# Refining a minibinder against ribosomal protein S18-alanine N-acetyltransferase

The surface covered by this 68-residue helical minibinder combines strands bearing aromatic, aliphatic and charged side chains with neighboring loops and part of a helix. It belongs to ribosomal protein S18-alanine N-acetyltransferase from Cyanobacteriota. Every structure and binding effect described here is a computational prediction, not a measurement.

Target sequence: MISLELKLQLLTSKDLSAILELDQACFGGLWTMEGYQRELGSPNSDLIGLFSSISQTKLLGMGCFWSILEEAHITILAVHPQYHRQGLGQALLYSLLQTASDRGLERATLEVRTSNLAAISLYQKFGFKTAGRRRRYYQDNGEDALILWRSDLQQPQFQATLTDWHIKVSQQLSKYSWQLLG

Starting binder: MSKTKSERLFDKVKEIMKEYDPDAFSKRLFRQLKEAYEEGDDKEVVFWALALGALYGRYKEVEEIVEQ

Backbone model:
Amino acid sequence: MISLELKLQLLTSKDLSAILELDQACFGGLWTMEGYQRELGSPNSDLIGLFSSISQTKLLGMGCFWSILEEAHITILAVHPQYHRQGLGQALLYSLLQTASDRGLERATLEVRTSNLAAISLYQKFGFKTAGRRRRYYQDNGEDALILWRSDLQQPQFQATLTDWHIKVSQQLSKYSWQLLG
Amino acid sequence: MSKTKSERLFDKVKEIMKEYDPDAFSKRLFRQLKEAYEEGDDKEVVFWALALGALYGRYKEVEEIVEQ
Repeated sequence: MISLELKLQLLTSKDLSAILELDQACFGGLWTMEGYQRELGSPNSDLIGLFSSISQTKLLGMGCFWSILEEAHITILAVHPQYHRQGLGQALLYSLLQTASDRGLERATLEVRTSNLAAISLYQKFGFKTAGRRRRYYQDNGEDALILWRSDLQQPQFQATLTDWHIKVSQQLSKYSWQLLG
Repeated sequence: MSKTKSERLFDKVKEIMKEYDPDAFSKRLFRQLKEAYEEGDDKEVVFWALALGALYGRYKEVEEIVEQ
């Protein structure tokens, strides 16, 4: 009775209301409605949702990257606060890296607050390494950002790494009665 | 002989952003572009100009300048 299915899929304009609710819950409004509308229509943006198939389909998290030159620049990785620490962030990051590799991109990059130890730990688990720092990147409190890179997305061994991550993420999710579809 | 590629990218992004009411996120990205331009960091100018193009759904217009 407690088999709960999770599904990763591209977000579309039909999901806009759910996206805005998730943004509000996670960030208090990171992007505007117009911002998300542009992302949903952009060929350079991949906006991926993590859905639960409980009695009603529910958006539990989302991830986004921009294809810029040979890089997947990750701009959003968000899980609804009520579902933290169950492996949902790992599932989203796995999906972003798989998608970036499928698009032929060479590396994934991102900025993250120096104080966001949970997010940094997650990225390091997936092989991201510190590549630099942007001073006073976040205007609200003057906080620096760390620049993190995950290289070698096109190396043959990366596909084996993706397979290992899928297994480990699926195992972690199953501890919380989540079954990742696909 | 007058404008560099970085200057043309900077000018293009300013032109794009005048068409919109920028939010805090877009202002953060523009600050990175402006700082890169003022410091003469041409690689960062290219990156942030393309990022702002992506944000506004105008990536190809910016990319055309990059490829000239």

Each trial makes one substitution in the parent, meaning the best design so far. Target residues are labeled as such; all others belong to the binder.

## Trial 1: R28M

R28, in helix 2, lies against target Y137 and Y138. According to the prediction, R28M makes the binder far worse at holding the target. Methionine still touches both tyrosines, suggesting that arginine's charge or flat guanidinium group offers these rings something that nonpolar contact cannot.

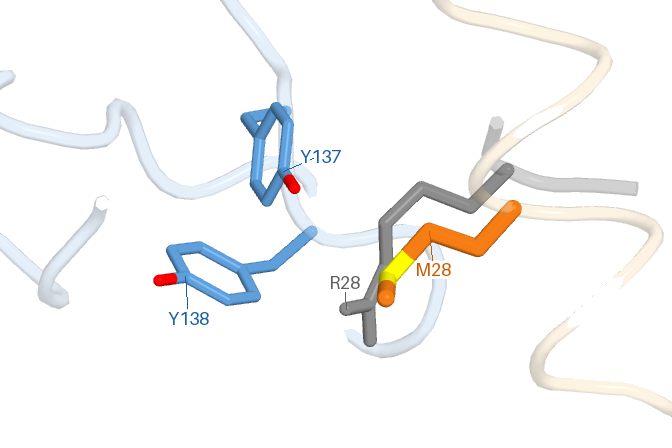
R28M beside target Y137 and Y138, with the old side chain gray, the new one orange and target residues blue. In every panel, a dashed line is a polar contact in that particular model; the description keeps to bonds found in a majority of the models.

## Trial 2: F25V

F25, in helix 2, nestles against target L30, W31 and W66. The modelled interface after F25V is plausibly much less stable. No reliable pose emerges, so the new contacts are unknown, but valine is probably too short to fill this hydrophobic patch.

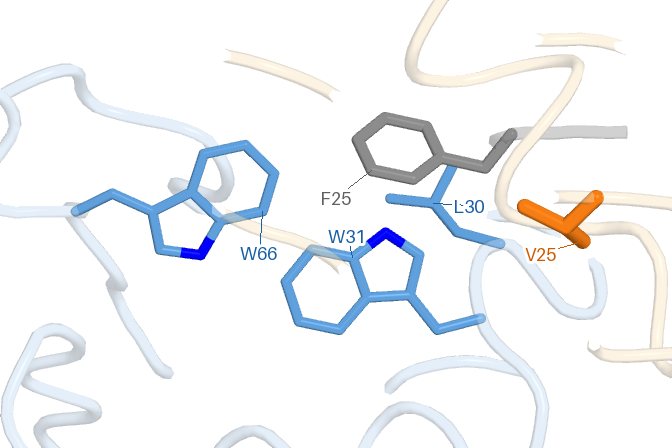
F25V laid onto the parent's pose, with target L30, W31 and W66.

## Trial 3: L50Y

L50, in helix 3, contacts target I68 and L69. With L50Y, predicted binding appears essentially unaffected, and the parent stays. Tyrosine meets the same pair, so its ring seems tolerated without adding anything useful.

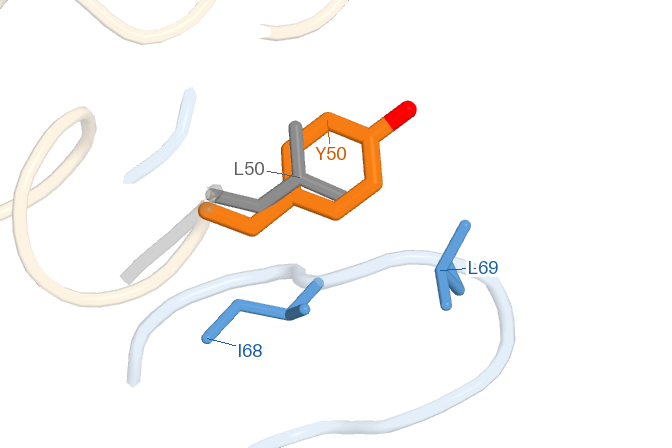
L50Y with target I68 and L69.

## Trial 4: Q32Y

Q32, in helix 2, rests against target Y137. Computed binding after Q32Y is far worse than the parent's. Tyrosine keeps that partner, so the contacts do not explain the loss; its rigid bulk may fit poorly.

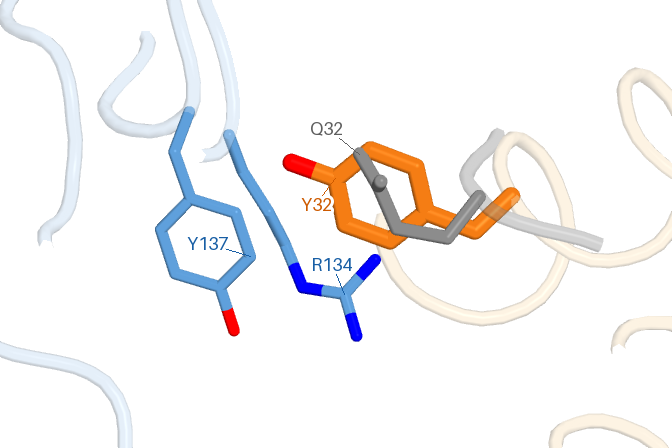
Q32Y with target R134 and Y137.

## Trial 5: Y56F

Y56, in helix 3, only grazes target R38. Y56F is predicted to make the binder better at holding the target, and it is carried forward. Phenylalanine's contact is just as marginal, leaving the cause unclear. Removing the hydroxyl may lower the cost of shedding water at the interface's edge.

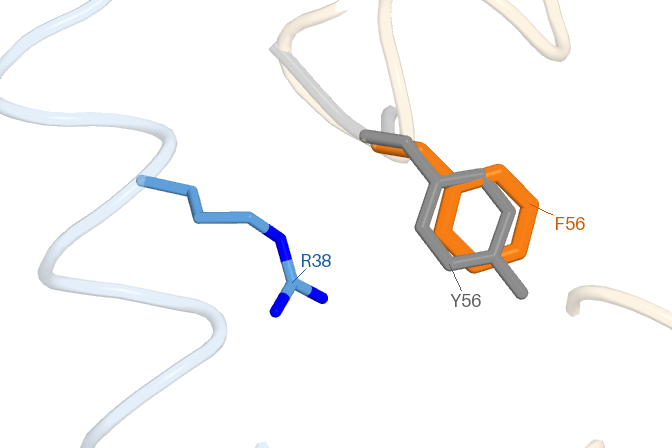
Y56F with target R38.

## Trial 6: A51G

A51, in helix 3, sits against target W66. After A51G, the computed interface is plausibly less stable. Glycine merely brushes target W66 and I68, although D23 gains contact with target T32. Losing the methyl group probably leaves a gap, and glycine also tends to loosen helices.

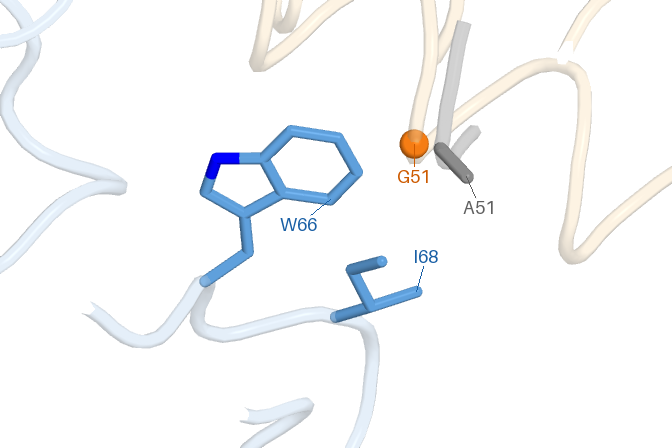
A51G with target W66 and I68.

## Trial 7: E44W

E44, in helix 3, forms a salt bridge with target R134. With E44W, modelled binding appears greatly diminished. Tryptophan lies against the arginine, but that contact apparently cannot replace the pairing of opposite charges.

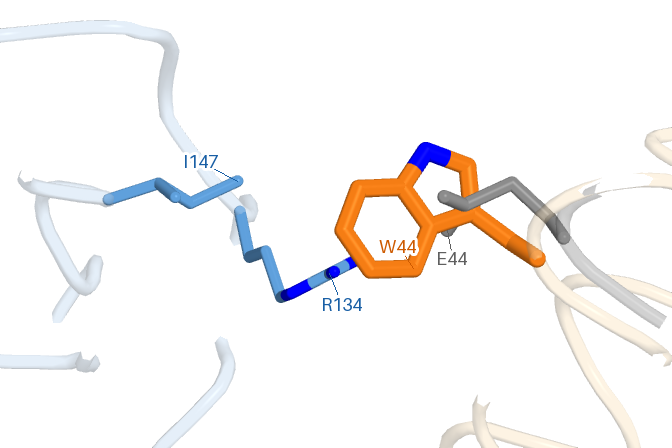
E44W with target R134 and I147.

## Trial 8: A51Y

A51Y puts a large ring where alanine's methyl group meets target W66. Predicted binding is far worse than the parent's. Tyrosine reaches target H73 and T75, and A54 picks up target N44. However, F25 and L29 lose target W66, and L50 loses target I68, suggesting that the ring pries the surrounding packing apart.

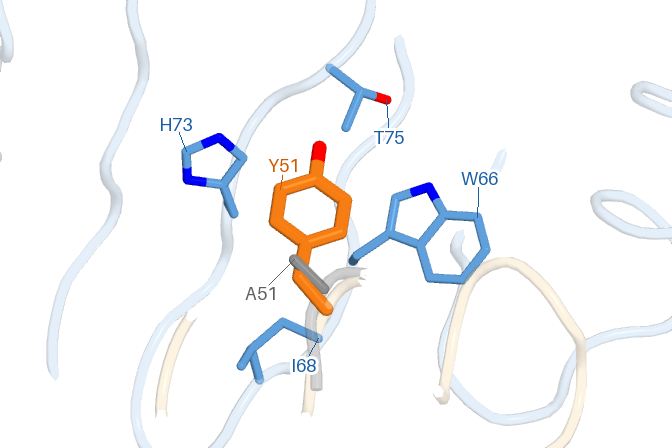
A51Y with target W66, I68, H73 and T75.

## Trial 9: K27N

K27, in helix 2, makes glancing contact with target Q139. By prediction, K27N leaves the binder about as good at holding the target, and it is not kept. Asparagine has no consistent partner, so lysine's contact probably contributes little.

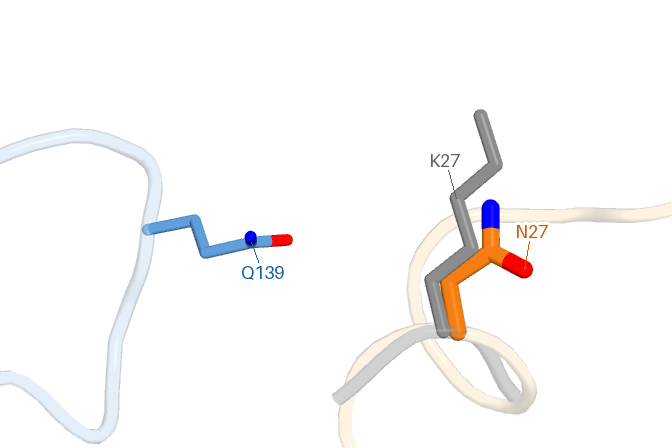
K27N with target Q139.

## Trial 10: F56E

F56 lies just within reach of target R38. The modelled interface after F56E is plausibly less stable. Glutamate forms a salt bridge with that arginine, while L55 loses its backbone hydrogen bond to it and gains contact with target W31. The charge pair may not repay the lost bond and the cost of desolvation, consistent with the least polar residue tried here faring best.

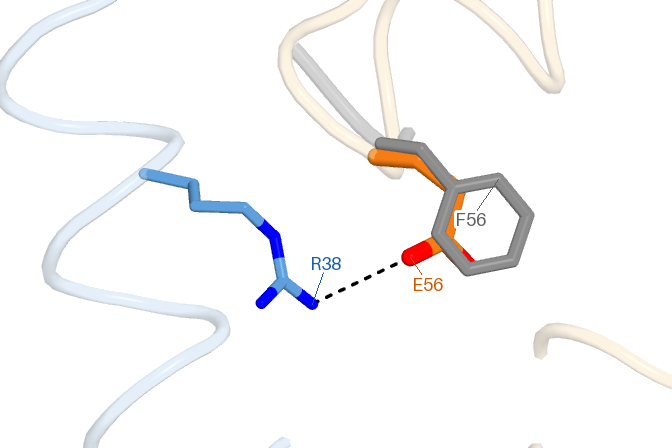
F56E with target R38.

## Trial 11: Y59Q

Y59, in helix 4, touches target N44 and I68 and hydrogen-bonds to the backbone of target L69. With Y59Q, computed binding appears diminished. Glutamine retains only target N44, probably because it lacks the ring's reach and broad surface.

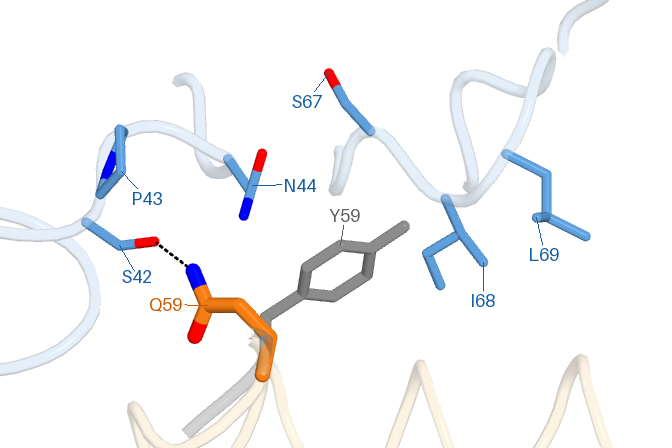
Y59Q with nearby target residues, including N44, I68 and L69.

## Trial 12: Y59E

Y59E replaces the same tyrosine, which spans target N44, I68 and L69. Predicted binding falls far below the parent's. The variant cannot be placed with confidence, so any explanation is tentative: glutamate may compound the loss of the ring by bringing a charge near nonpolar side chains.

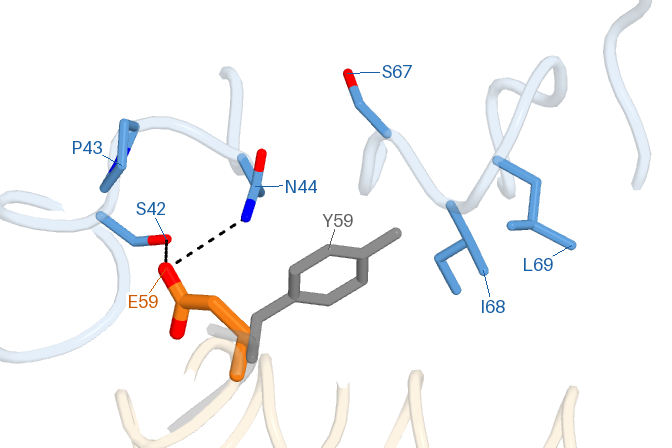
Y59E with nearby target residues, including N44, I68 and L69.

## Trial 13: L55Y

L55, in helix 3, contacts target W66 and makes a backbone hydrogen bond to target R38. According to the prediction, L55Y improves the binder's hold, and it joins Y56F in the parent. Tyrosine preserves both interactions and adds target W31, so the gain likely comes from one ring engaging two tryptophans.

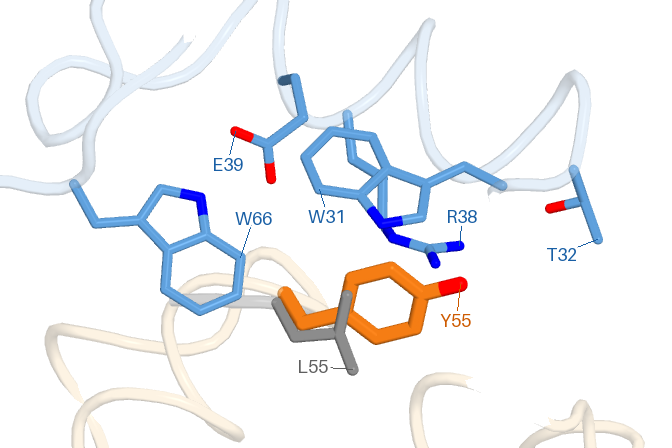
L55Y with target W31, T32, R38, E39 and W66.

## Trial 14: R31K

In the current parent, R31 of helix 2 hydrogen-bonds to the backbone of target Y137 and touches target Q139. After R31K, the modelled interface is plausibly as stable as before, and the parent stays. Lysine finds no lasting contact and the binder sits differently. Arginine's contacts may be dispensable, though the changed pose clouds that inference.

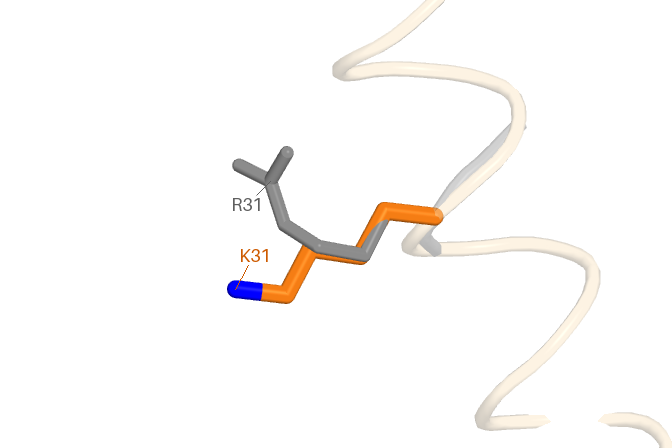
R31K, with the parent laid onto the new pose.

## Trial 15: A24F

A24, in helix 2, makes a backbone hydrogen bond to target Q139. With A24F, predicted binding appears about unchanged, so alanine remains. Phenylalanine leans on that glutamine instead of bonding to it, perhaps an even exchange.

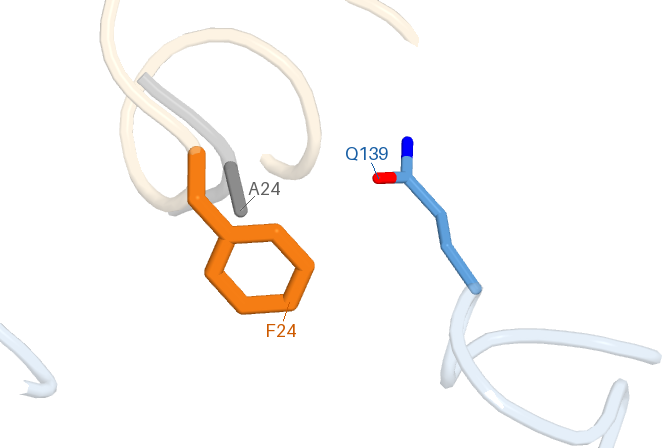
A24F with target Q139.

## Trial 16: R28I

R28I places a branched, nonpolar residue where arginine meets target Y137 and Y138. Computed binding is far worse than the parent's. The pose changes, and isoleucine only skims target L69. Together with R28M, this suggests that the tyrosine pair favors a long, positively charged partner.

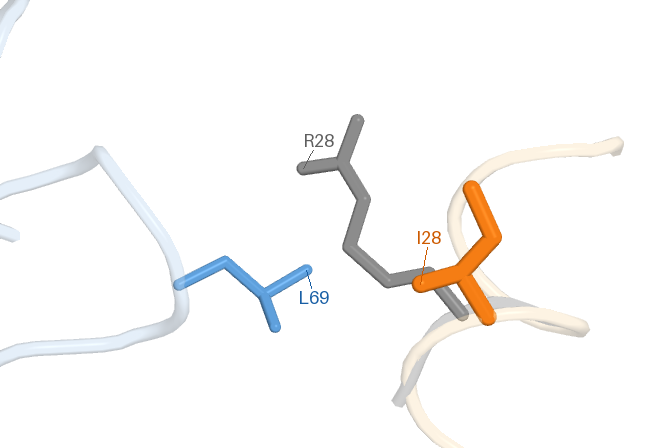
R28I with target L69, the parent laid onto the new pose.

## Trial 17: D23S

D23, in a loop, lightly touches target T32. D23S is predicted to weaken the binder's hold. Serine makes no persistent contact, and F47 loses its contact with target E71. The effect may be indirect, since aspartate just before a helix often stabilizes its first turn.

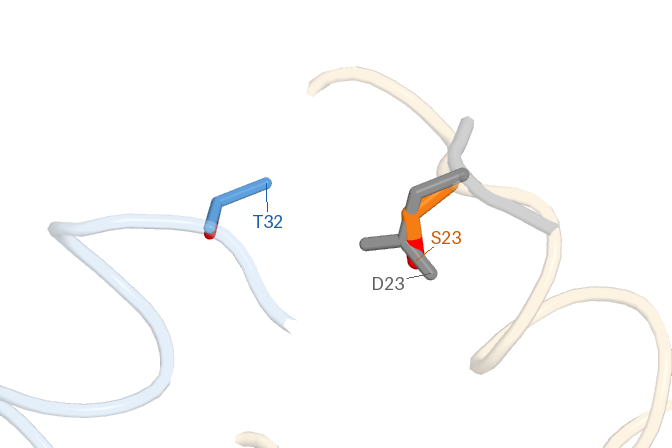
D23S with target T32.

## Trial 18: A54L

A54, in helix 3, rests on target W66. The computed interface after A54L is plausibly more stable, and the substitution is kept. Leucine retains target W66 and reaches target N44 and I68, probably filling space that alanine leaves empty.

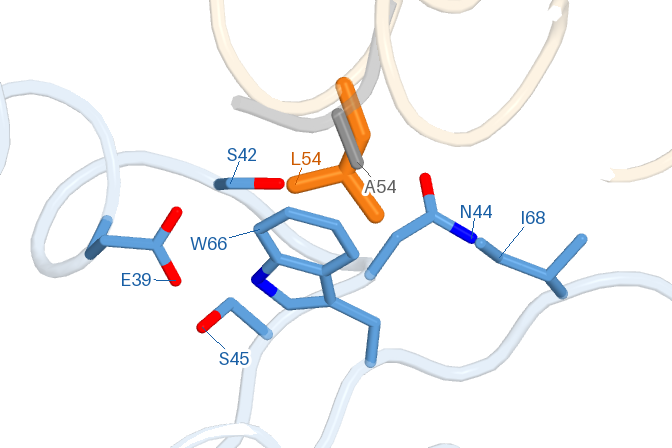
A54L with nearby target residues, including N44, W66 and I68.

## The resulting design

The best design overall carries A54L, L55Y and Y56F, and is predicted to bind far better than the starting binder.

Final binder: MSKTKSERLFDKVKEIMKEYDPDAFSKRLFRQLKEAYEEGDDKEVVFWALALGLYFGRYKEVEEIVEQ

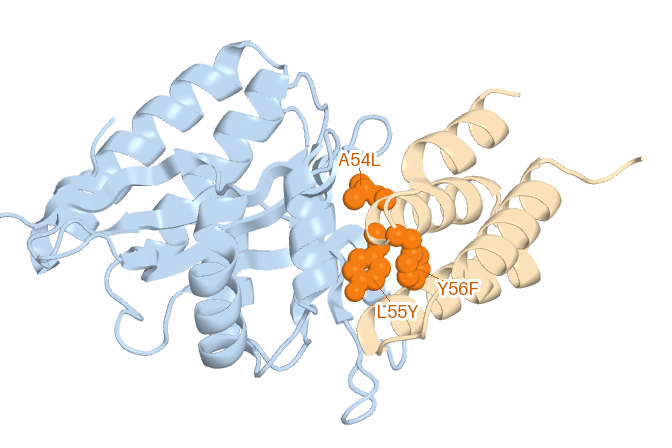
The final complex, with the target pale blue, the binder pale orange and side chains that differ from the start as orange spheres.

## What this target wants from a binder

The predictions favor a hydrophobic center around target W66, contacted by F25, L29, A51, L54 and Y55. Size preferences are local: aromatic rings at 25 and 55 also reach target W31, leucine suits 54, and alanine at 51 outperforms both glycine and tyrosine. Alongside, F47 and L50 cover target I68, with tyrosine also tolerated at 50.

Around this center, they favor arginine at 28 against target Y137 and Y138, glutamate at 44 opposite target R134, and glutamine over tyrosine at 32. Phenylalanine is preferred at 56 and aspartate at 23, despite little direct contact. Tyrosine is the best residue tried at 59, although it touches only target N44 in the final model. Positions 24, 27 and 31 each tolerate the one substitution tried.

The predictions argue against shrinking the rings at 25 and 59, replacing the charges at 28 and 44 with hydrophobic groups, and crowding position 51. They also disfavor new contacts, even a salt bridge, that disrupt the interactions of neighboring residues.